The binder covers a surface of a betaproteobacterial 3'-5' exonuclease made up of an exposed loop bearing phenylalanine and proline, acidic residues on a strand, and neighbouring helices rich in polar and basic side chains.

Target: MKLIAPSKADTALLPPFPGLPLERILVPSTAAEFAAATADILAAGAVGFDTEAKPTFAPGEVSSGPHVVQFALRDKAYIFQLHWPDCRACLVQVLESEQVRKVGFGLEQDRGQLHARLDVTLRAVMDLNLVFRKQGYGSSMGVRAAVGVVLRQRFHKSKKTTTSNWAQPTLTPTQLLYAANDAYAALKVFEAL

Starting binder, a 63-residue minibinder: SREFRDELIRLLPALRDLIRQFRKMNGGSMDGDDDDDVELNEYYREHIRENRDAIRRLFEKYQ

Computed backbone of the complex, before any changes:
């Protein structure tokens, strides 16, 4: 049976997705903070997961991403900026662990980039695009449509934020909210399945 | 030639990465017809075309 993902118009009048507020979004920057975040993530059982990269568009311009890796728990999110060298071992530990499930959209497209940047093999991954495709939604079921169908809520994505400079040393509040809540929405959708 | 090989090594990875980003946004598909991302999808398609054109011009130059 083929199902049709709801359009933007179909979801526009739904109540807004109640995302994580900025004060629940943590940005580790020291070895101790990376270690604490890693332990918290490994203990969670399942986390929302996503990555962001500074886009590159000109011919011959190779992306050096990902620049940001996000993990969302039920009550908080951790945003790792890869310009901190101390985060690499922690990221590998989490991403290769079978102890914690990483849930997100488009994660199968992230494997090559993460392997190139971190020498990591992703384990315990649930790509929700594949889950909805199996249910009959076809190839276009993204986070907005999934939040609409499963949670009956409106999720907003910003083109400006999506294509912003994710490699900057300090992420803006808008970037933090965007990154954290993409991952958080994936977790909330997963928990409601 | 060395010049051809050097340019191809420079151009191909950039195109592959754009296609990867497009597929991630579109559930693994190159169709990209989700209507809430139409402008973003068209922006990526435009740049994929530009990258493909650069490679085509390279082959034409050294054919």
């Amino acid at each position: 049976m083929k199902l049709i993902a709801p359009s933007k118009a179909d979801t526009a009048l739904l109540p807004p997705f109640p995302g994580l507020p900025l004060e629940r979004i943590l940005v580790p920057s020291t070895a101790a903070e990376f270690a604490a975040a890693t332990a918290d993530i490994l203990a969670a059982g399942a986390v929302g997961f996503d990555t962001e990269a500074k886009p590159t568009f000109a011919p011959g311009e190779v992306s050096s991403g990902p620049h940001v890796v996000q993990f969302a728990l039920r009550d908080k999110a951790y945003i790792f900026q890869l310009h901190w060298p101390d985060c690499r071992a922690c990221l590998v530990q989490v991403l290769e662990s079978e102890q914690v499930r990483k849930v997100g959209f488009g994660l199968e497209q992230d494997r090559g980039q993460l392997h190139a940047r971190l020498d990591v093999t992703l384990r315990a991954v649930m790509d929700l695009n594949l889950v909805f495709r199996k249910q009959g939604y076809g190839s276009s079921m993204g986070v907005r449509a999934a939040v609409g169908v499963v949670l009956r809520q409106r999720f907003h994505k910003s083109k400006k934020t999506t294509t912003s400079n994710w490699a900057q040393p300090t992420l803006t509040p808008t970037q933090l909210l965007y990154a954290a809540n993409d991952a958080y929405a994936a977790l909330k959708v997963f928990e409601a399945l | 030639s060395r010049e051809f090989r050097d340019e191809l090594i420079r151009l191909l990875p950039a195109l592959r990465d754009l296609i990867r980003q497009f597929r991630k946004m579109n559930g693994g598909s190159m169709d990209g017809d989700d209507d809430d991302d139409v402008e973003l999808n068209e922006y990526y398609r435009e740049h994929i075309r530009e990258n493909r054109d650069a490679i085509r011009r390279l082959f034409e130059k050294y054919q």

Nothing here is measured: every structure and every effect on binding comes from computational prediction. Each design is made from, and compared with, the current lead, initially the starting binder. Mutated residues are the binder's, and the residues they contact are the target's.

Q: Leu18, in the first helix, rests against the target's Phe57. Does valine in place of Leu18 make a weaker binder?

A: Yes, predicted binding is weaker. Valine only grazes Thr56. The binder gains hydrogen bonds to Thr56 and Gly60, but its Tyr43 and Tyr44 leave Phe57 and its Leu11 leaves Pro59. The shorter side chain seems to loosen this hydrophobic cluster.

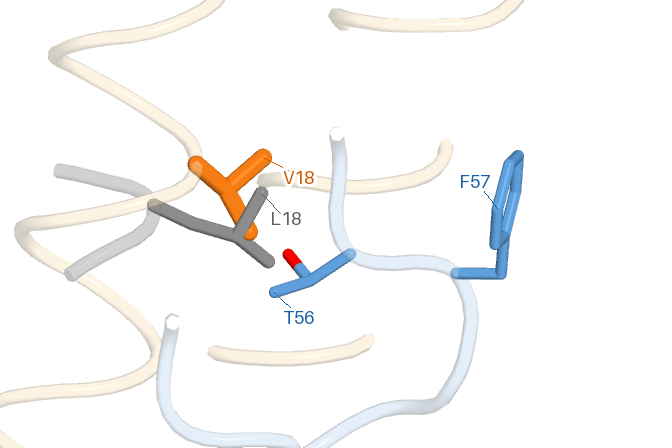
Valine in place of Leu18 near Thr56 and Phe57, with the old side chain gray, the new one orange and target residues blue. Each close-up shows one of several predicted models, with close polar atoms joined by dashes; the discussion ignores those that don't recur across predictions.

Q: Ala14, one turn earlier, lies against Gly60 and Glu61. What is the verdict on serine in place of Ala14 together with valine in place of Leu18?

A: Strongly unfavourable; predicted binding drops sharply. The model cannot place this binder reliably, so there are no contacts to explain the loss.

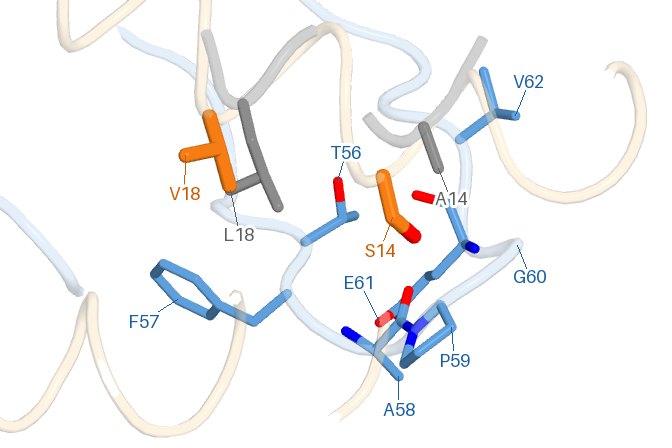
Serine in place of Ala14 and valine in place of Leu18, overlaid on the earlier pose beside target residues Thr56 to Val62.

Q: In the first helix, Asp17 brushes Thr56, Ser63 and Gln113, while Arg20 contacts Gln109 and Gln113 and forms a salt bridge with Asp110. Is binding lower or higher with asparagine in place of Asp17 and histidine in place of Arg20?

A: Higher, by prediction, and this becomes the current lead. Asn17 hydrogen-bonds to Thr56 and Gln113, while His20 keeps only Gln109. The binder's Gln21 gains a bond to the Thr56 backbone, its Met25 reaches Thr163, and its Lys24 trades Asp110 for Glu52. An amide, able to both donate and accept hydrogen bonds, may suit this polar patch, though neither mutation is tested alone.

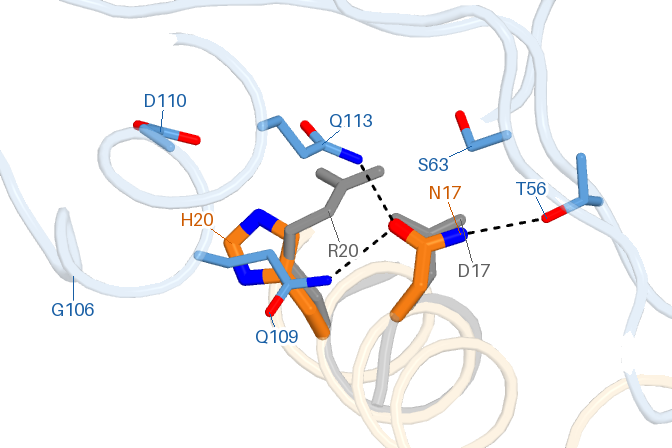
Asparagine in place of Asp17 and histidine in place of Arg20 near Thr56, Gln109, Asp110 and Gln113, with the old binder overlaid on the new pose.

Q: Met25, late in the first helix, contacts Lys159 and Thr163. Asn51, in the second, bonds to the Phe57 backbone and touches Pro59. How does binding shift, if at all, with tryptophan in place of Met25 and tyrosine in place of Asn51?

A: Predicted binding shifts far downward, and no dependable pose emerges. Either large ring might crowd the interface.

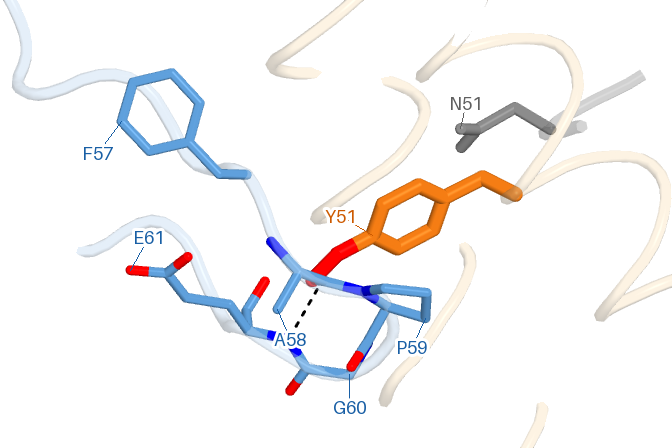
Tyrosine in place of Asn51 beside target residues Phe57 to Glu61.

Q: Gln21, in the first helix, sits on Pro55 and bonds to the Thr56 backbone. Does arginine in place of Gln21 make the association less stable?

A: Yes, much less stable in the model. Arginine keeps Pro55 but bonds to the backbones of Ala53 and Thr162 instead, and the binder's Met25 loses Thr163. The new bonds apparently cannot replace the link to Thr56.

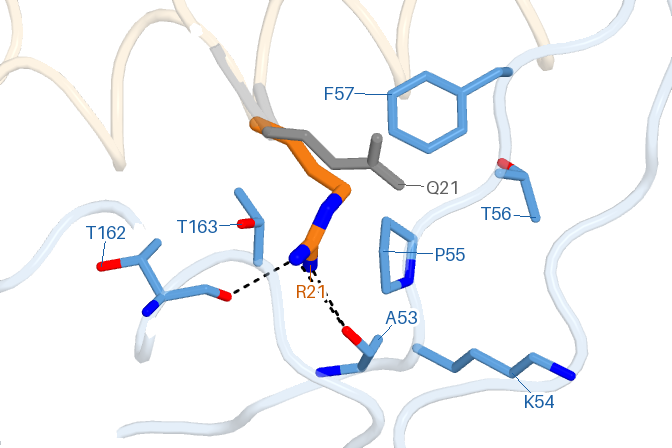
Arginine in place of Gln21 among Ala53, Pro55, Thr56 and Thr162.

Q: Ala14 lies on Gly60, and Glu50, in the second helix, skims Pro59. If only improvements are worth making, does lysine in place of Ala14 with tryptophan in place of Glu50 qualify?

A: It does not; predicted binding falls steeply, with no trustworthy pose. Lysine may be too long for a spot so near the target's backbone, but tryptophan could also be responsible.

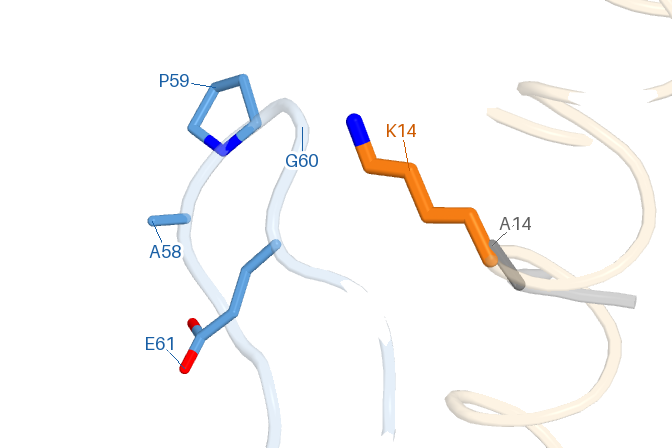
Lysine in place of Ala14 beside target residues Ala58 to Glu61.

Q: His20 contacts Gln109, and Glu50 skims Pro59. Is the binder weaker with tyrosine in place of His20 and aspartate in place of Glu50?

A: Not weaker, just about equivalent in the prediction, so the current lead stays. Tyr20 keeps Gln109 and adds a hydrogen bond to Asp110, while Asp50 remains marginal to the interface. Both positions seem to tolerate these similar side chains.

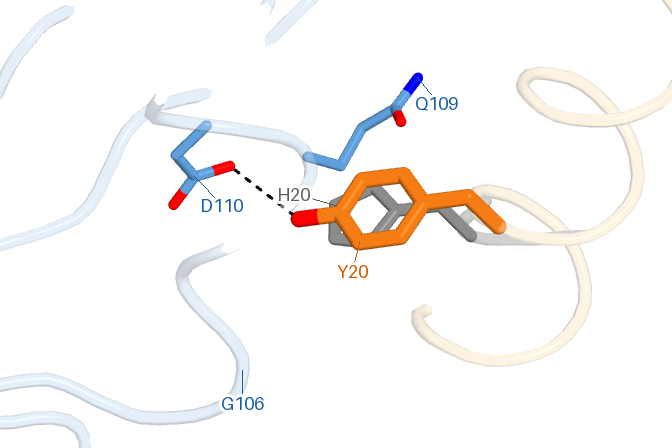
Tyrosine in place of His20 near Gly106, Gln109 and Asp110.

Q: Gln21 holds Pro55 and the Thr56 backbone, and Asp34, in the binder's loop, pairs with Lys8. What is the verdict on valine in place of Gln21 with asparagine in place of Asp34?

A: Unfavourable; computed binding goes down. Valine touches Pro55 but has no side-chain group for hydrogen bonding, and uncharged Asn34 finds no lasting partner. Either loss could outweigh the contacts gained by the binder's Ala14 and Asn17.

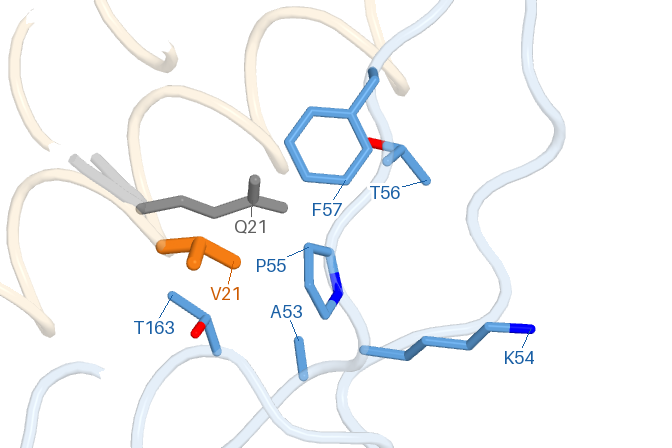
Valine in place of Gln21 near Pro55 and Thr56.

Q: In the current lead, Ala14 touches Gly60 and Leu18 touches Phe57. Is binding lower or higher with serine in place of Ala14 and valine in place of Leu18 on this background?

A: Predicted binding is higher, making this the current lead. Ser14 lies against Pro59 and Gly60 and hydrogen-bonds to the Gly60 backbone, while Val18 now reaches Phe57. The same pair fares very badly in the starting binder, so Asn17 and His20 probably seat the helix in a way that accommodates it.

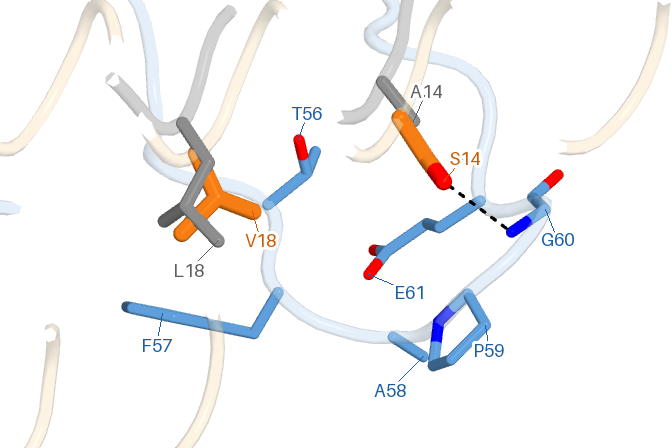
Serine in place of Ala14 and valine in place of Leu18 along target residues Thr56 to Glu61.

Q: Leu11, in the first helix, covers Pro59, and Asp37, in the loop, touches Lys159. How does binding shift with alanine in place of Leu11 and glutamate in place of Asp37?

A: It shifts sharply downward in the prediction, and the binder's placement becomes uncertain. Removing hydrophobic cover from Pro59 is the likelier cause, since glutamate preserves the charge, but the two are not separated.

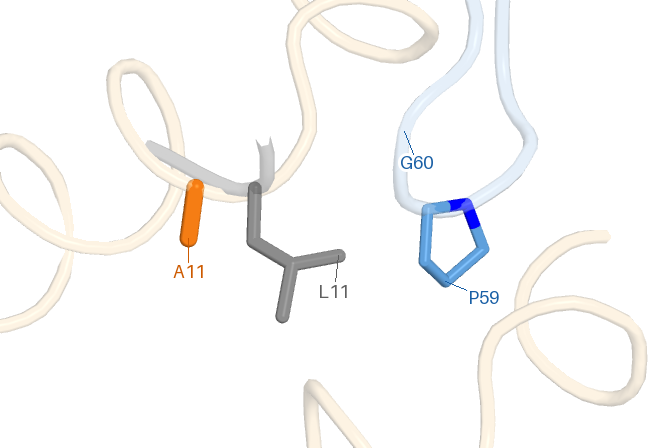
Alanine in place of Leu11, overlaid on the earlier pose beside Pro59 and Gly60.

Q: Gly27, at the start of the binder's loop, makes a backbone-to-backbone hydrogen bond with Gly142. Does aspartate in place of Gly27 make the association less stable?

A: No, the modelled association becomes more stable, and this is the new current lead. Asp27 keeps that bond, forms a salt bridge with Arg144 and hydrogen-bonds to the backbones of Val143, Arg144 and Ala145. These residues begin a target helix, whose free backbone NH groups probably welcome a carboxylate cap.

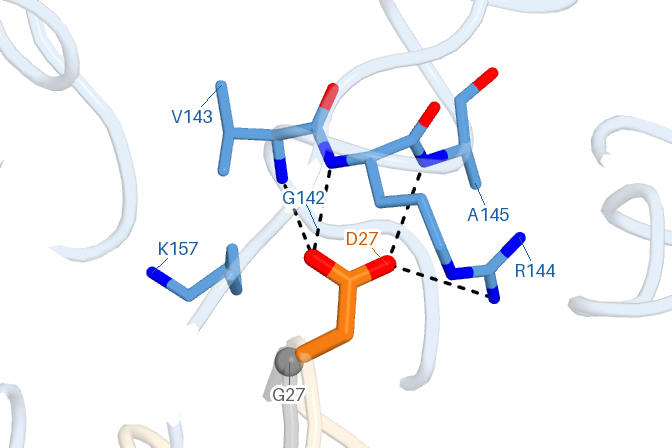
Aspartate in place of Gly27 beside Gly142, Val143, Arg144 and Ala145.

Q: Asp27 holds the target from Gly142 to Ala145, and His47, in the second helix, leans on Phe57. Does serine in place of Asp27 with asparagine in place of His47 qualify as an improvement?

A: It does not; predicted binding goes down. Ser27 only brushes Ser140, Gly142 and Lys157, and the binder's Asp36 loses its salt bridge with Lys8. Asn47 still touches Phe57, which points to the lost cap as the likelier cause.

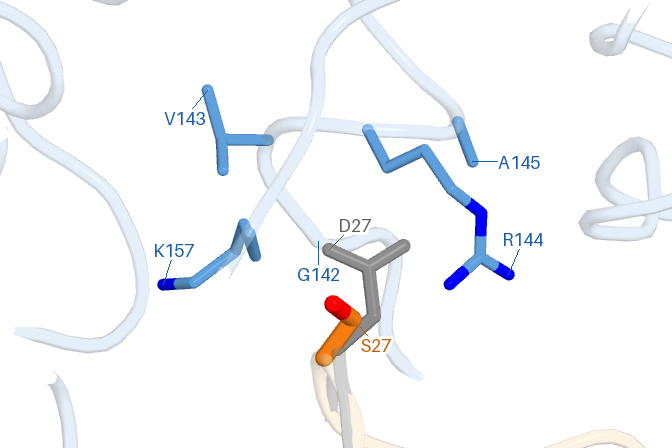
Serine in place of Asp27 near Gly142, Arg144 and Lys157.

Q: Asp37 now makes only glancing contact with Lys159 and Lys160. Does histidine in place of Asp37 weaken the binder?

A: No, predicted binding is essentially equal, and the current lead stands. Histidine settles against Lys159, suggesting that negative charge here contributes little.

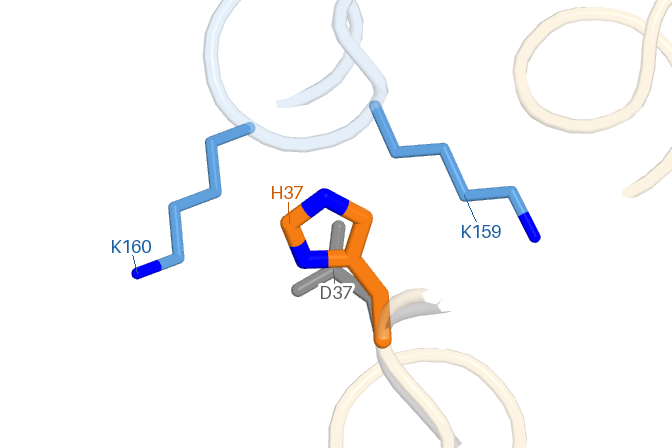
Histidine in place of Asp37 near Lys159 and Lys160.

Q: Arg10, in the first helix, grazes Pro59 and Gly60, and Leu11 covers Pro59. What is the verdict on lysine in place of Arg10 with glutamate in place of Leu11?

A: Very unfavourable; computed binding falls far, leaving no credible pose. A charged group is probably a poor partner for proline's nonpolar ring, although lysine may contribute too.

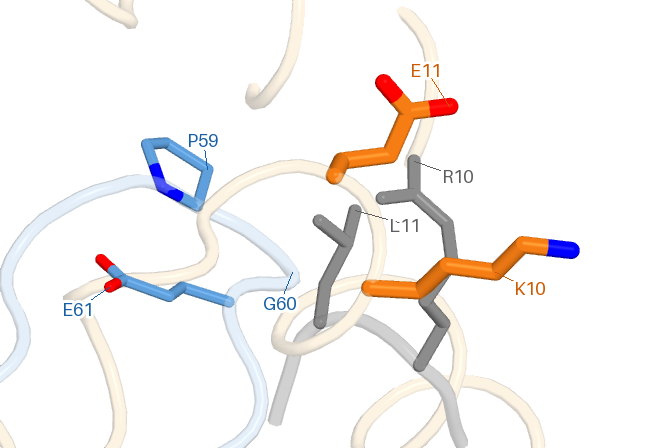
Lysine in place of Arg10 and glutamate in place of Leu11, overlaid on the earlier pose near Pro59, Gly60 and Glu61.

Q: Asn51 bonds to the Phe57 backbone and touches Pro59. Is binding lower or higher with histidine in place of Asn51?

A: Much lower, by prediction. Histidine keeps Pro59 but loses the hydrogen bond. The binder's Ser14 and Ala54 also leave Pro59, and its Asp36 parts from Lys8. A ring seems to fit poorly where the small amide sits, consistent with the earlier tyrosine design.

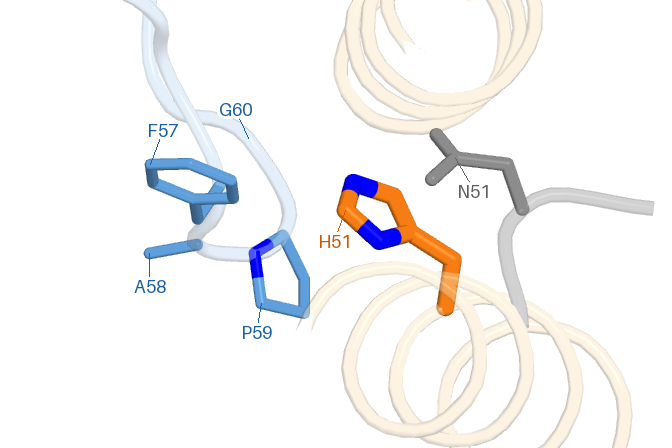
Histidine in place of Asn51 beside target residues Phe57 to Gly60.

The best design carries Ser14, Asn17, Val18, His20 and Asp27. It has a confidently modelled interface and is predicted to bind far better than the starting binder.

Final binder: SREFRDELIRLLPSLRNVIHQFRKMNDGSMDGDDDDDVELNEYYREHIRENRDAIRRLFEKYQ

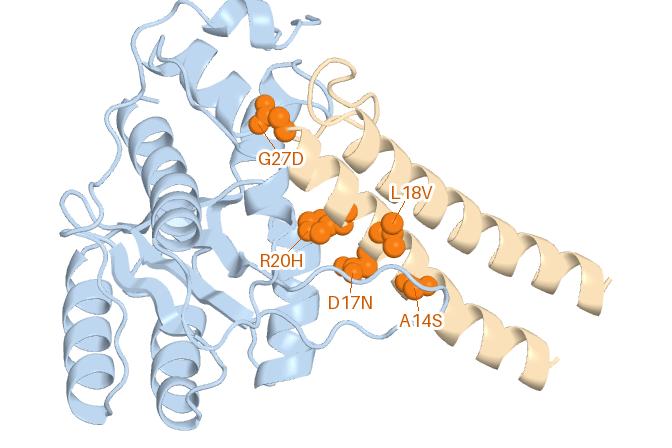
The whole final complex, with the target pale blue, the binder pale orange and side chains that differ from the start as orange spheres.

The predictions favor a close fit around the target's exposed loop. The binder's Val18, Tyr43, Tyr44 and His47 surround Phe57, while its Leu11 and Ala54 cover Pro59. Compact polar side chains supply hydrogen bonds: Ser14 to Gly60, Asn17 and Gln21 to Thr56, and Asn51 to Phe57. Serine and valine at 14 and 18 help only on the background carrying Asn17 and His20.

Beyond that loop, the predictions favor aspartate at binder position 27 to cap the helix at the target's Arg144. The binder's Lys24 pairs with the target's Asp50 and Glu52, and its Asp36 with Lys8. Binder positions 20, 37 and 50 allow some variation. The clearest things to avoid are arginine at 21 and a ring at 51. On the weaker evidence of paired mutations, so are shrinking or charging Leu11, adding bulk at 14 or 25, and giving up Asp27.